The nanobody covered a surface of a TIGR04076 family protein, from a Candidatus Aenigmatarchaeota archaeon, made of short helical stretches and neighbouring loops. Alanine, valine and proline side chains lay there beside acidic residues and exposed backbone.

Target sequence: MKGSVPFNIGSGGKKKFLITFDREGCIGAFSCSAVDEKLWEKVPEEGKVNLFGAVLNESGLYEIVLEEGQFSPDAETVCPVNVIKIKEITDEQAKEWEDKNRKQ

Starting nanobody: EVQLVESGGGLVQPGGSLRLSCTASGMTSSNYYMGWYRQAPGNQRELAATIKSDGTTFYADSVKGRFTISRDKNTVYLQMNSLKPEDTAVYYCHLSEGTEDGNWLKYWGQGTQVTVSS

The predicted pose of the binder on its target:
């Protein structure tokens, strides 16, 4: 029986998404936390949120790859200033991201 | 063009009630969030309450149980009960309207002042 890894990206069966977050542009409205508090952590002392588990990319944006069902898509919609983007990506793109950012 | 017109702000004593309304005109999508954000002097603009086009509602923790958001056609209401001085802020109506290409257009009203003071 094949074991399951915590982030079973690239195994197929579920859609994969890239979430990007412009933390510098975040105004601290906390609407994303209201729809998905486990993924979007409030940081009231900075007037921002953190995207849990995200890594900083070369463009200065925080990003993470998650599977369908691991996040609320409402976070992008409810954000008042468009600093959250959620984009479906291919299994190959998800694997490339995992190899670059999560490989030990 | 989408326009948002807010009303219902004012001065009220602690424990009092106010009802805000916001009417949207020019909307082109049935997929949206519409609601209220508030900004006190020196603070960030924060969510108070929002309602999705399917009727789902979300509230900031600080207002749960005291504020109720509702919708009638293209008008959204915020019933604010048990008001506290900490609720003093400019309240902005906000609309997030979905497009066919998966993007979201964001619109703000001009704001209405709510002041809770003895």
């Amino acid at each position: 029986m094949k074991g399951s890894v915590p982030f079973n990206i690239g195994s197929g069966g579920k859609k994969k998404f890239l979430i990007t977050f412009d933390r510098e542009g975040c105004i601290g409205a906390f609407s994303c936390s209201a729809v998905d508090e486990k993924l979007w952590e409030k940081v009231p002392e900075e007037g921002k949120v953190n995207l849990f588990g995200a890594v900083l990319n070369e463009s200065g944006l925080y990003e993470i790859v998650l599977e369908e069902g691991q996040f609320s898509p409402d976070a992008e919609t409810v954000c008042p200033v468009n600093v959250i983007k959620i984009k479906e990506i291919t299994d190959e793109q998800a694997k490339e991201w995992e190899d670059k950012n999560r490989k030990q | 063009e989408v326009q948002l017109v807010e009303s219902g702000g004012g001065l009220v004593q602690p424990g009092g009630s106010l009802r805000l309304s916001c009417t949207a005109s020019g909307m082109t999508s049935s997929n949206y969030y519409m609601g209220w954000y508030r900004q006190a002097p020196g603070n960030q603009r924060e969510l108070a309450a929002t309602i999705k086009s399917d009727g789902t509602t979300f509230y900031a923790d600080s207002v749960k149980g005291r504020f109720t958001i509702s919708r009638d056609k293209n008008t959204v209401y915020l019933q604010m009960n048990s008001l506290k001085p900490e609720d003093t802020a400019v309240y902005y109506c906000h609309l997030s309207e979905g497009t066919e290409d998966g993007n979201w257009l964001k619109y703000w009203g001009q704001g209405t002042q709510v002041t809770v003071s003895s």

All structures and outcomes here came from computational prediction, and none was measured in an experiment. Residues are numbered sequentially along each chain, without an antibody numbering scheme. The starting nanobody served as the first running best.

## Trial 1

Three binder substitutions came together: lysine 52 to serine, serine 96 to alanine and lysine 106 to glutamate. In CDR2, Lys52 had formed a salt bridge with target Asp74. In CDR3, Ser96 had hydrogen-bonded to the target backbone at Thr77, and Lys106 at Glu76, Thr77 and Cys79.

The predicted consequence was greatly weakened binding. The model could not place the variant reliably, perhaps because a more negative binder suited this acidic patch poorly.

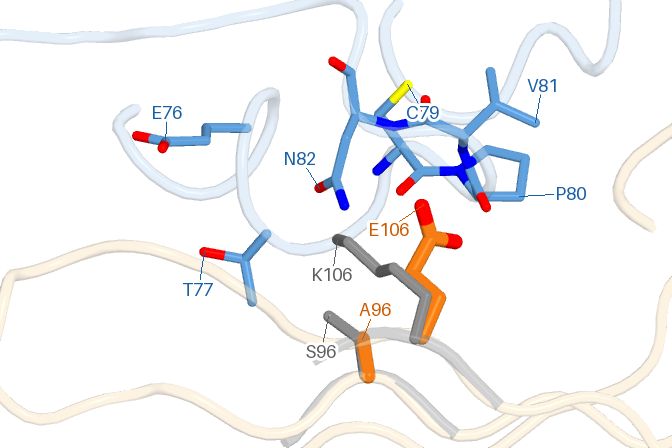
Lysine 106 to glutamate and serine 96 to alanine are overlaid on the earlier pose, with old side chains gray, new ones orange and target residues, including Glu76, Thr77 and Cys79, blue. Each close-up shows one of several predicted models, with close polar atoms joined by dashes; the description keeps to bonds found in a majority of the models.

## Trial 2

CDR3 received glycine 102 to asparagine, tryptophan 104 to tyrosine and lysine 106 to glutamate. Gly102 had grazed target Glu76, Trp104 had rested against Glu76 and Thr77, and Lys106 had bonded to their backbone.

Per the model, this set probably impaired recognition severely. No dependable structure emerged, though a glutamate facing backbone carbonyls was a plausible liability.

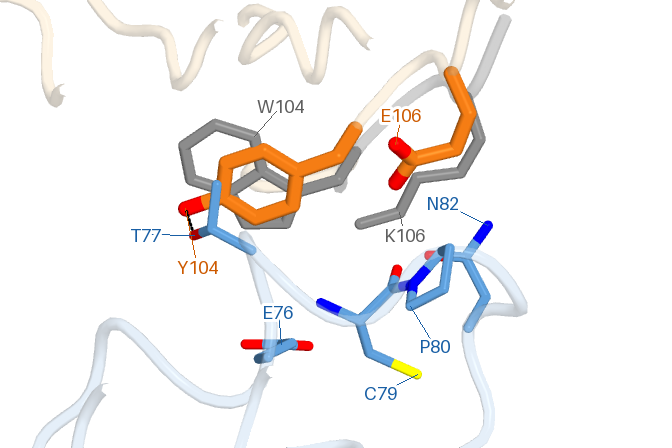
Lysine 106 to glutamate and tryptophan 104 to tyrosine appear near target Glu76, Thr77 and Cys79.

## Trial 3

The binder's CDR3 took histidine 94 to tryptophan, serine 96 to glutamine and tryptophan 104 to glutamate. On the target, His94 had touched Pro80, Ser96 the Thr77 backbone, and Trp104 both Glu76 and Thr77.

The variant was predicted to underperform the running best. Its placement was uncertain, so crowding by the larger residues at 94 and 96 remained a guess.

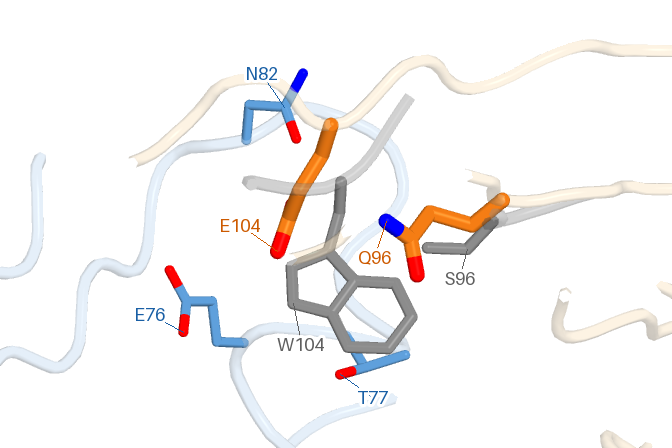
Tryptophan 104 to glutamate and serine 96 to glutamine appear with target Glu76, Thr77 and Asn82.

## Trial 4

The substitutions were phenylalanine 58 to tyrosine in CDR2, with glutamate 97 to glutamine and tryptophan 104 to lysine in CDR3. Phe58 had lain against target Ala34 and Val35, Glu97 had made no lasting contact, and Trp104 had covered target Glu76 and Thr77.

Together they likely favored complex formation, by a large computed margin, and the variant became the running best. Tyr58 kept the same packing and Gln97 stayed unengaged. Lys104 retained both neighbours, adding a salt bridge to target Glu76 and a hydrogen bond from its own backbone to target Asn82. Better charge complementarity may have explained the gain, although no substitution was tested alone.

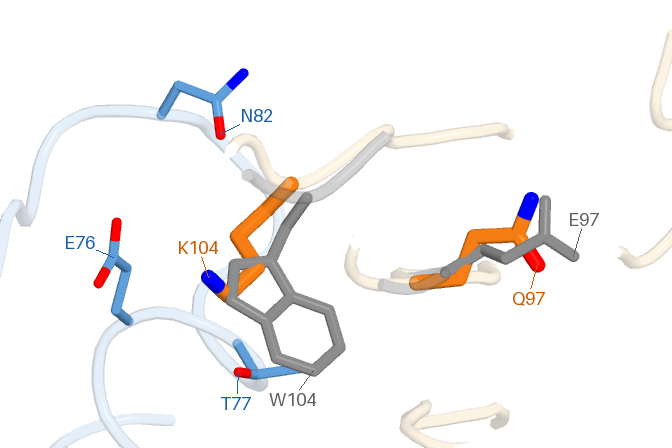
Tryptophan 104 to lysine and glutamate 97 to glutamine appear with target Glu76, Thr77 and Asn82.

## Trial 5

This trial combined tyrosine 33 to phenylalanine, tyrosine 58 to arginine and serine 96 to glutamate. Tyr33, in CDR1, had hydrogen-bonded to target Asp74 and touched Thr77 and Val78. Tyr58 had met target Ala34 and Val35, and Ser96 the Thr77 backbone.

The modelled consequence was much weaker binding, with no trustworthy pose. Charges placed against a nonpolar patch and beside backbone may both have been costly.

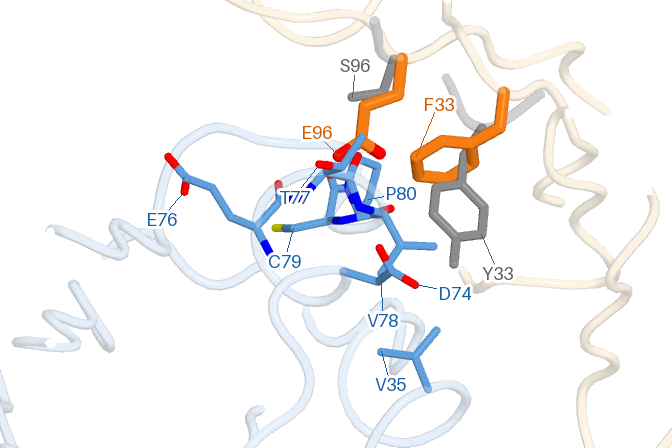
Tyrosine 33 to phenylalanine and serine 96 to glutamate are overlaid on the earlier pose near target Asp74, Thr77 and Val78.

## Trial 6

CDR3 received serine 96 to isoleucine, lysine 104 to tyrosine and lysine 106 to threonine. Ser96 and Lys106 had bonded to target backbone, while Lys104 had paired with target Glu76.

According to the model, recognition probably suffered greatly. No clear arrangement was found, but removing both lysines plausibly left this stretch of the target without a positive partner.

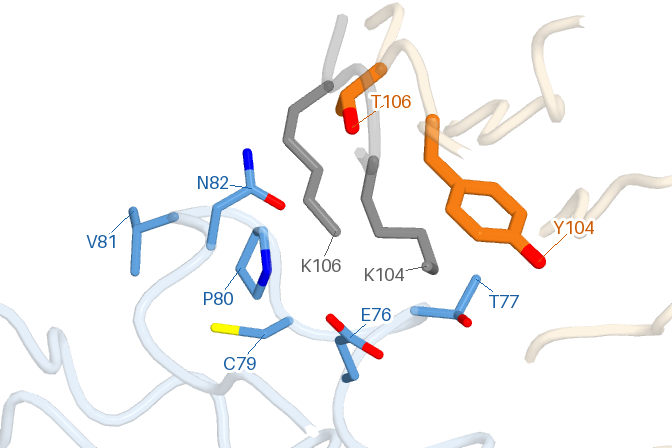
Lysine 106 to threonine and lysine 104 to tyrosine appear near target Glu76, Thr77 and Asn82.

## Trial 7

The sole substitution was lysine 52 to arginine. The binder's lysine had leaned on target Asp74 and formed a salt bridge with it.

In the prediction, the variant fell far below the running best and had no settled pose. Since the charge was conserved, the broader guanidinium group may have fitted poorly.

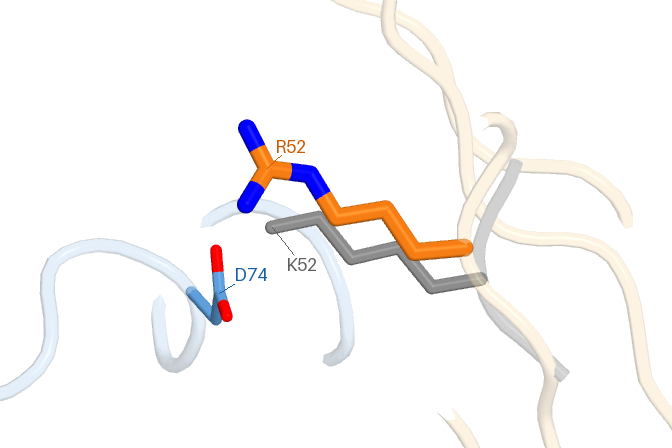
Lysine 52 to arginine appears beside target Asp74.

## Trial 8

Serine 96 to leucine replaced the small binder residue that had hydrogen-bonded to the backbone of target Thr77.

The computed result was that this likely disfavored complex formation strongly. New contacts could not be assigned, but leucine's bulk and lack of a hydroxyl suggested a poor fit so close to backbone.

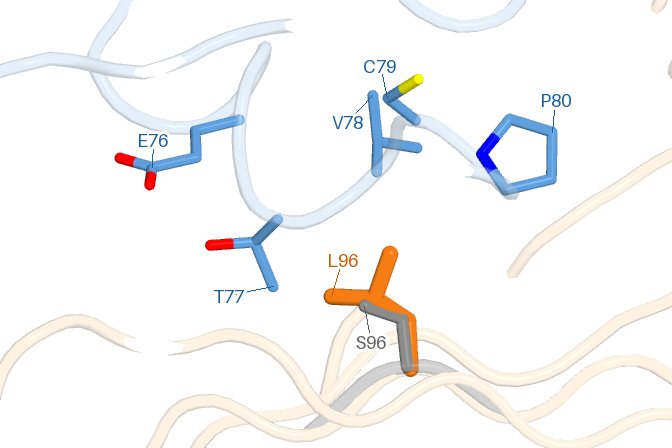
Serine 96 to leucine is overlaid on the earlier pose beside target Glu76 through Pro80.

## Trial 9

The binder took tyrosine 58 to phenylalanine, glutamine 97 to leucine and lysine 104 to tryptophan. Tyr58 had touched target Ala34 and Val35, Gln97 nothing consistently, and Lys104 target Glu76, Thr77 and Asn82.

Predicted binding weakened sharply as a consequence. Phe58 packed as before and Leu97 stayed unengaged, but Trp104 reached only target Thr77, and binder His94 lost a hydrogen bond to the backbone of target Pro80. This pointed toward Lys104 as valuable, without isolating it.

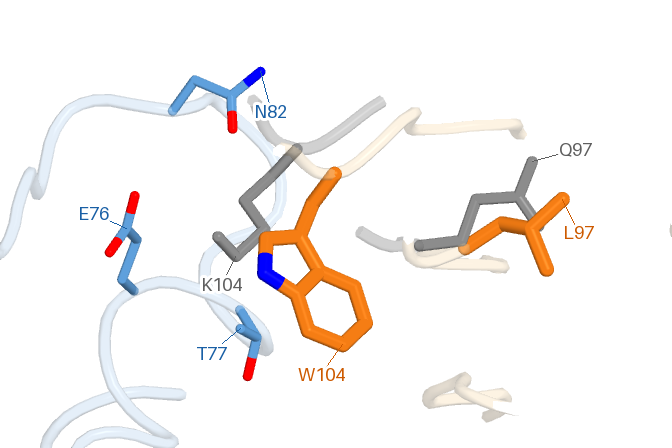
Lysine 104 to tryptophan and glutamine 97 to leucine appear with target Glu76, Thr77 and Asn82.

## Trial 10

Tyrosine 33 to lysine was tried alone. The binder's tyrosine had bonded to target Asp74 and rested against Thr77 and Val78.

Per the model, this probably impaired recognition severely, and the complex was poorly defined. Despite the nearby aspartate, a charge may have been unwelcome beside target Val78 and binder Lys52.

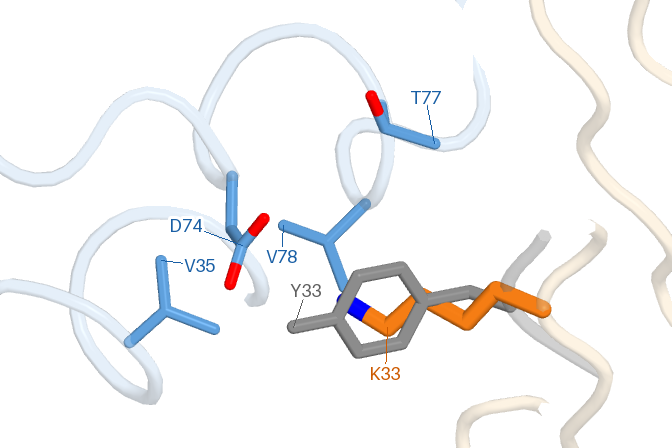
Tyrosine 33 to lysine is overlaid on the earlier pose near target Val35, Asp74, Thr77 and Val78.

## Trial 11

The substitutions were tyrosine 33 to leucine, tyrosine 58 to methionine and lysine 106 to leucine. On the target, the old residues had respectively bonded to Asp74, covered Ala34 and Val35, and held the backbone of Glu76, Thr77 and Cys79.

This set was computed to trail the running best by a wide margin. Lost hydrogen bonds may have contributed, but without a reliable structure the cause stayed open.

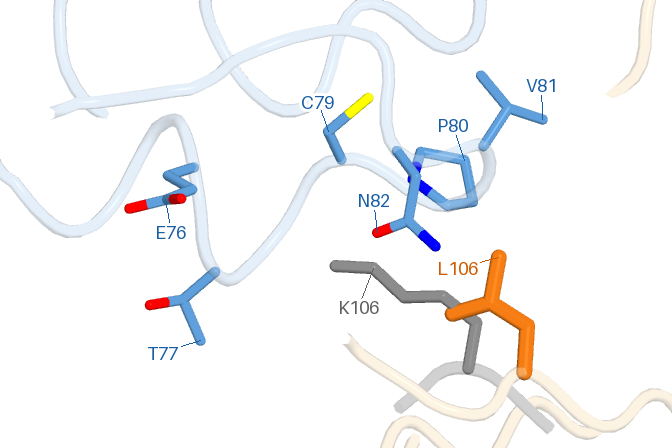
Lysine 106 to leucine appears near target Glu76, Thr77 and Cys79 through Asn82.

## Trial 12

CDR3 took serine 96 to leucine, lysine 104 to tryptophan and lysine 106 to alanine. The old side chains had supplied hydrogen bonds to target backbone and the salt bridge to target Glu76.

The set likely disfavored complex formation, with a large predicted loss and no credible pose. Leu96 had been damaging alone, so it may have sufficed here.

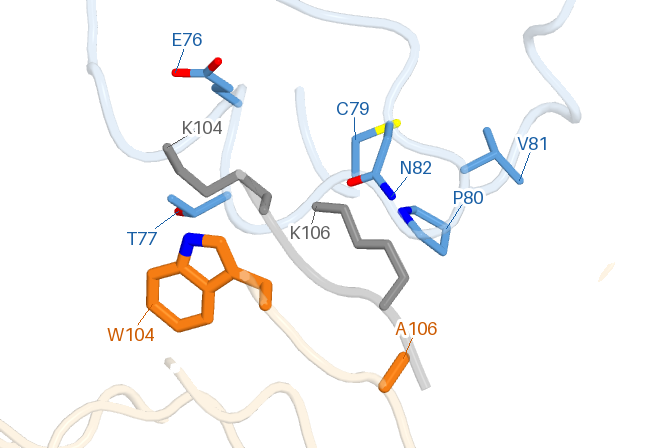
Lysine 106 to alanine and lysine 104 to tryptophan appear near target Glu76, Thr77 and Cys79.

## Trial 13

This trial joined tyrosine 33 to valine, lysine 52 to isoleucine and glycine 98 to glutamine. Binder Tyr33 and Lys52 had both engaged target Asp74, while Gly98 in CDR3 had no regular partner.

The predicted consequence was stronger binding, and all three were carried forward. Val33 only brushed target Thr77, Ile52 packed against it, and Gln98 remained free. Binder Tyr58 now hydrogen-bonded to target Asp74, and binder Thr50 met target Val78. Meanwhile Ser96 and Lys106 lost their bonds to the target backbone at Thr77 and Glu76, respectively, and Lys104 stopped packing against Thr77. The interface seemed to have repacked, with Tyr58 taking over at the aspartate, though no single substitution could be credited.

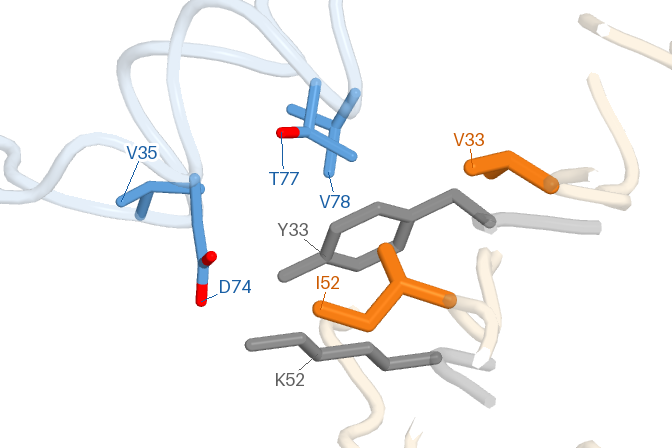
Tyrosine 33 to valine and lysine 52 to isoleucine appear with target Val35, Asp74, Thr77 and Val78.

## Trial 14

Histidine 94 to isoleucine changed a binder residue that had both pressed against target Pro80 and hydrogen-bonded to its backbone.

The model indicated that recognition was probably much impaired. Ile94 still touched the proline but could not supply the bond, and binder Tyr58 lost contact with target Ala34 and Val78. Histidine's bond may have helped orient the wider interface.

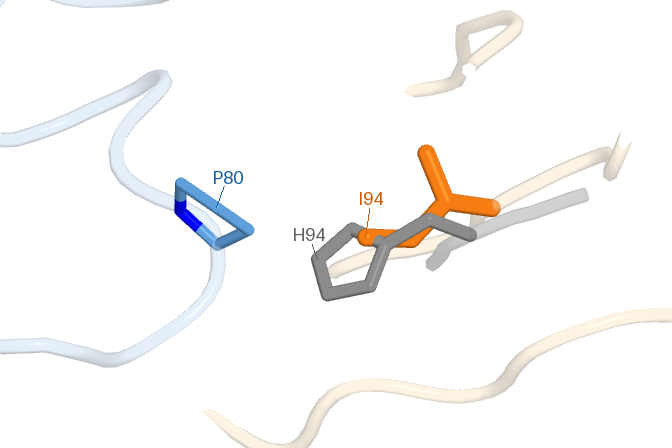
Histidine 94 to isoleucine appears beside target Pro80.

## Trial 15

The binder received tyrosine 58 to phenylalanine, tyrosine 59 to glycine and lysine 106 to leucine. Tyr58 had bonded to target Asp74 amid Ala34, Val35 and Val78, and its CDR2 neighbour Tyr59 had skimmed Ala34. Lys106 had bonded to target Asn82 and the Cys79 backbone while touching Pro80 and Val81.

The variant was predicted to underperform the running best greatly. Phe58 lost the Asp74 bond and Ala34 contact, Gly59 still skimmed Ala34, and Leu106 kept only Pro80 and Val81. Binder Lys104 picked up target Cys79 and Asn82. The missing hydroxyl at 58 or a more flexible backbone at 59 could have been responsible, as could Leu106.

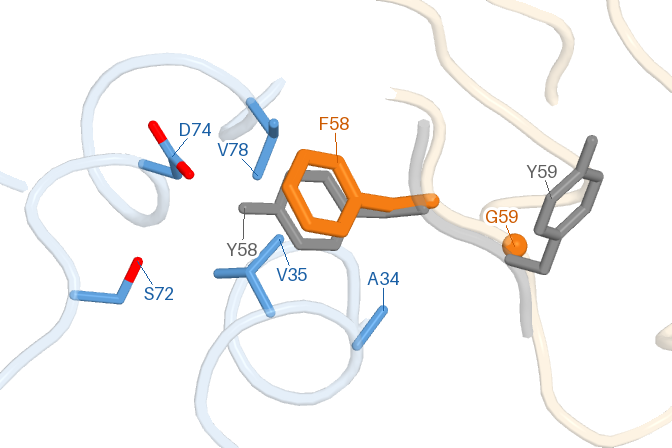
Tyrosine 58 to phenylalanine and tyrosine 59 to glycine appear near target Ala34, Val35, Asp74 and Val78.

## Trial 16

Lysine 106 to methionine was tried alone. The binder's lysine had lain along target Pro80, Val81 and Asn82, bonding to Asn82 and the Cys79 backbone.

By the prediction, this likely favored complex formation, and it was kept. Met106 packed against target Val81 and Asn82. Binder Lys104 gained a bond to the target's Thr77 backbone and exchanged its Asn82 bond for packing. One lysine apparently could satisfy this stretch of backbone, leaving 106 free for nonpolar contact.

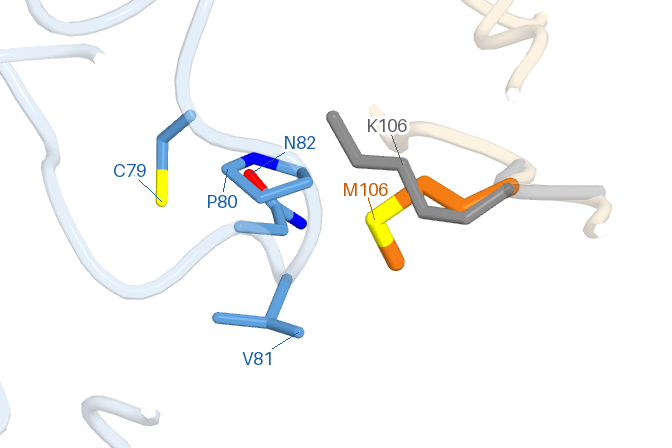
Lysine 106 to methionine appears beside target Cys79 through Asn82.

## The overall best

The design from trial 16 was the overall best, with a confidently modelled interface and a predicted standing far above the start. It carried Val33, Ile52, Tyr58, Gln97, Gln98, Lys104 and Met106.

Final sequence: EVQLVESGGGLVQPGGSLRLSCTASGMTSSNYVMGWYRQAPGNQRELAATIISDGTTYYADSVKGRFTISRDKNTVYLQMNSLKPEDTAVYYCHLSQQTEDGNKLMYWGQGTQVTVSS

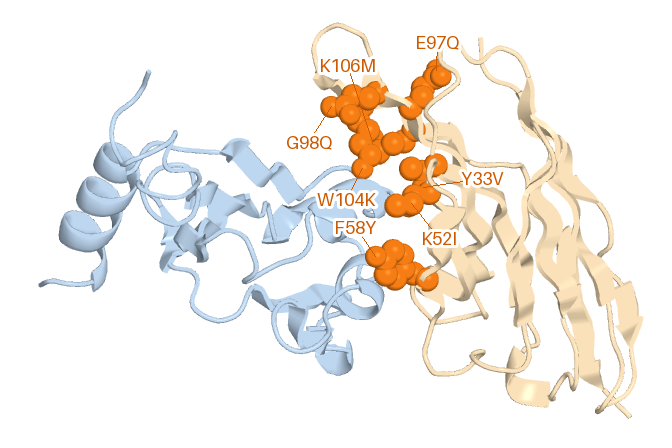
The final complex shows the target in pale blue and the binder in pale orange, with side chains changed from the start as orange spheres.

Along the target's Glu76 to Asn82 stretch, the predictions favored a binder with lysine at 104 to bond to exposed backbone, histidine at 94 to pack and bond at Pro80, and a flexible nonpolar methionine at 106 once Lys104 was present. Tyrosine at 58 suited the target's Ala34, Val35 and Val78 patch while reaching Asp74, accompanied by aliphatic residues at 33 and 52 that were only tested together. The unchanged framework residues Tyr37, Leu47 and Trp108 held target Ala29, Ser31 and Pro80 between them.

The predictions disfavored leucine at 96, isoleucine at 94, lysine at 33 and arginine at 52, each tested alone. Every set that introduced glutamate into CDR3 also lost ground, as did every variant replacing Ser96, so they favored keeping that serine and adding no negative charge opposite this acidic surface.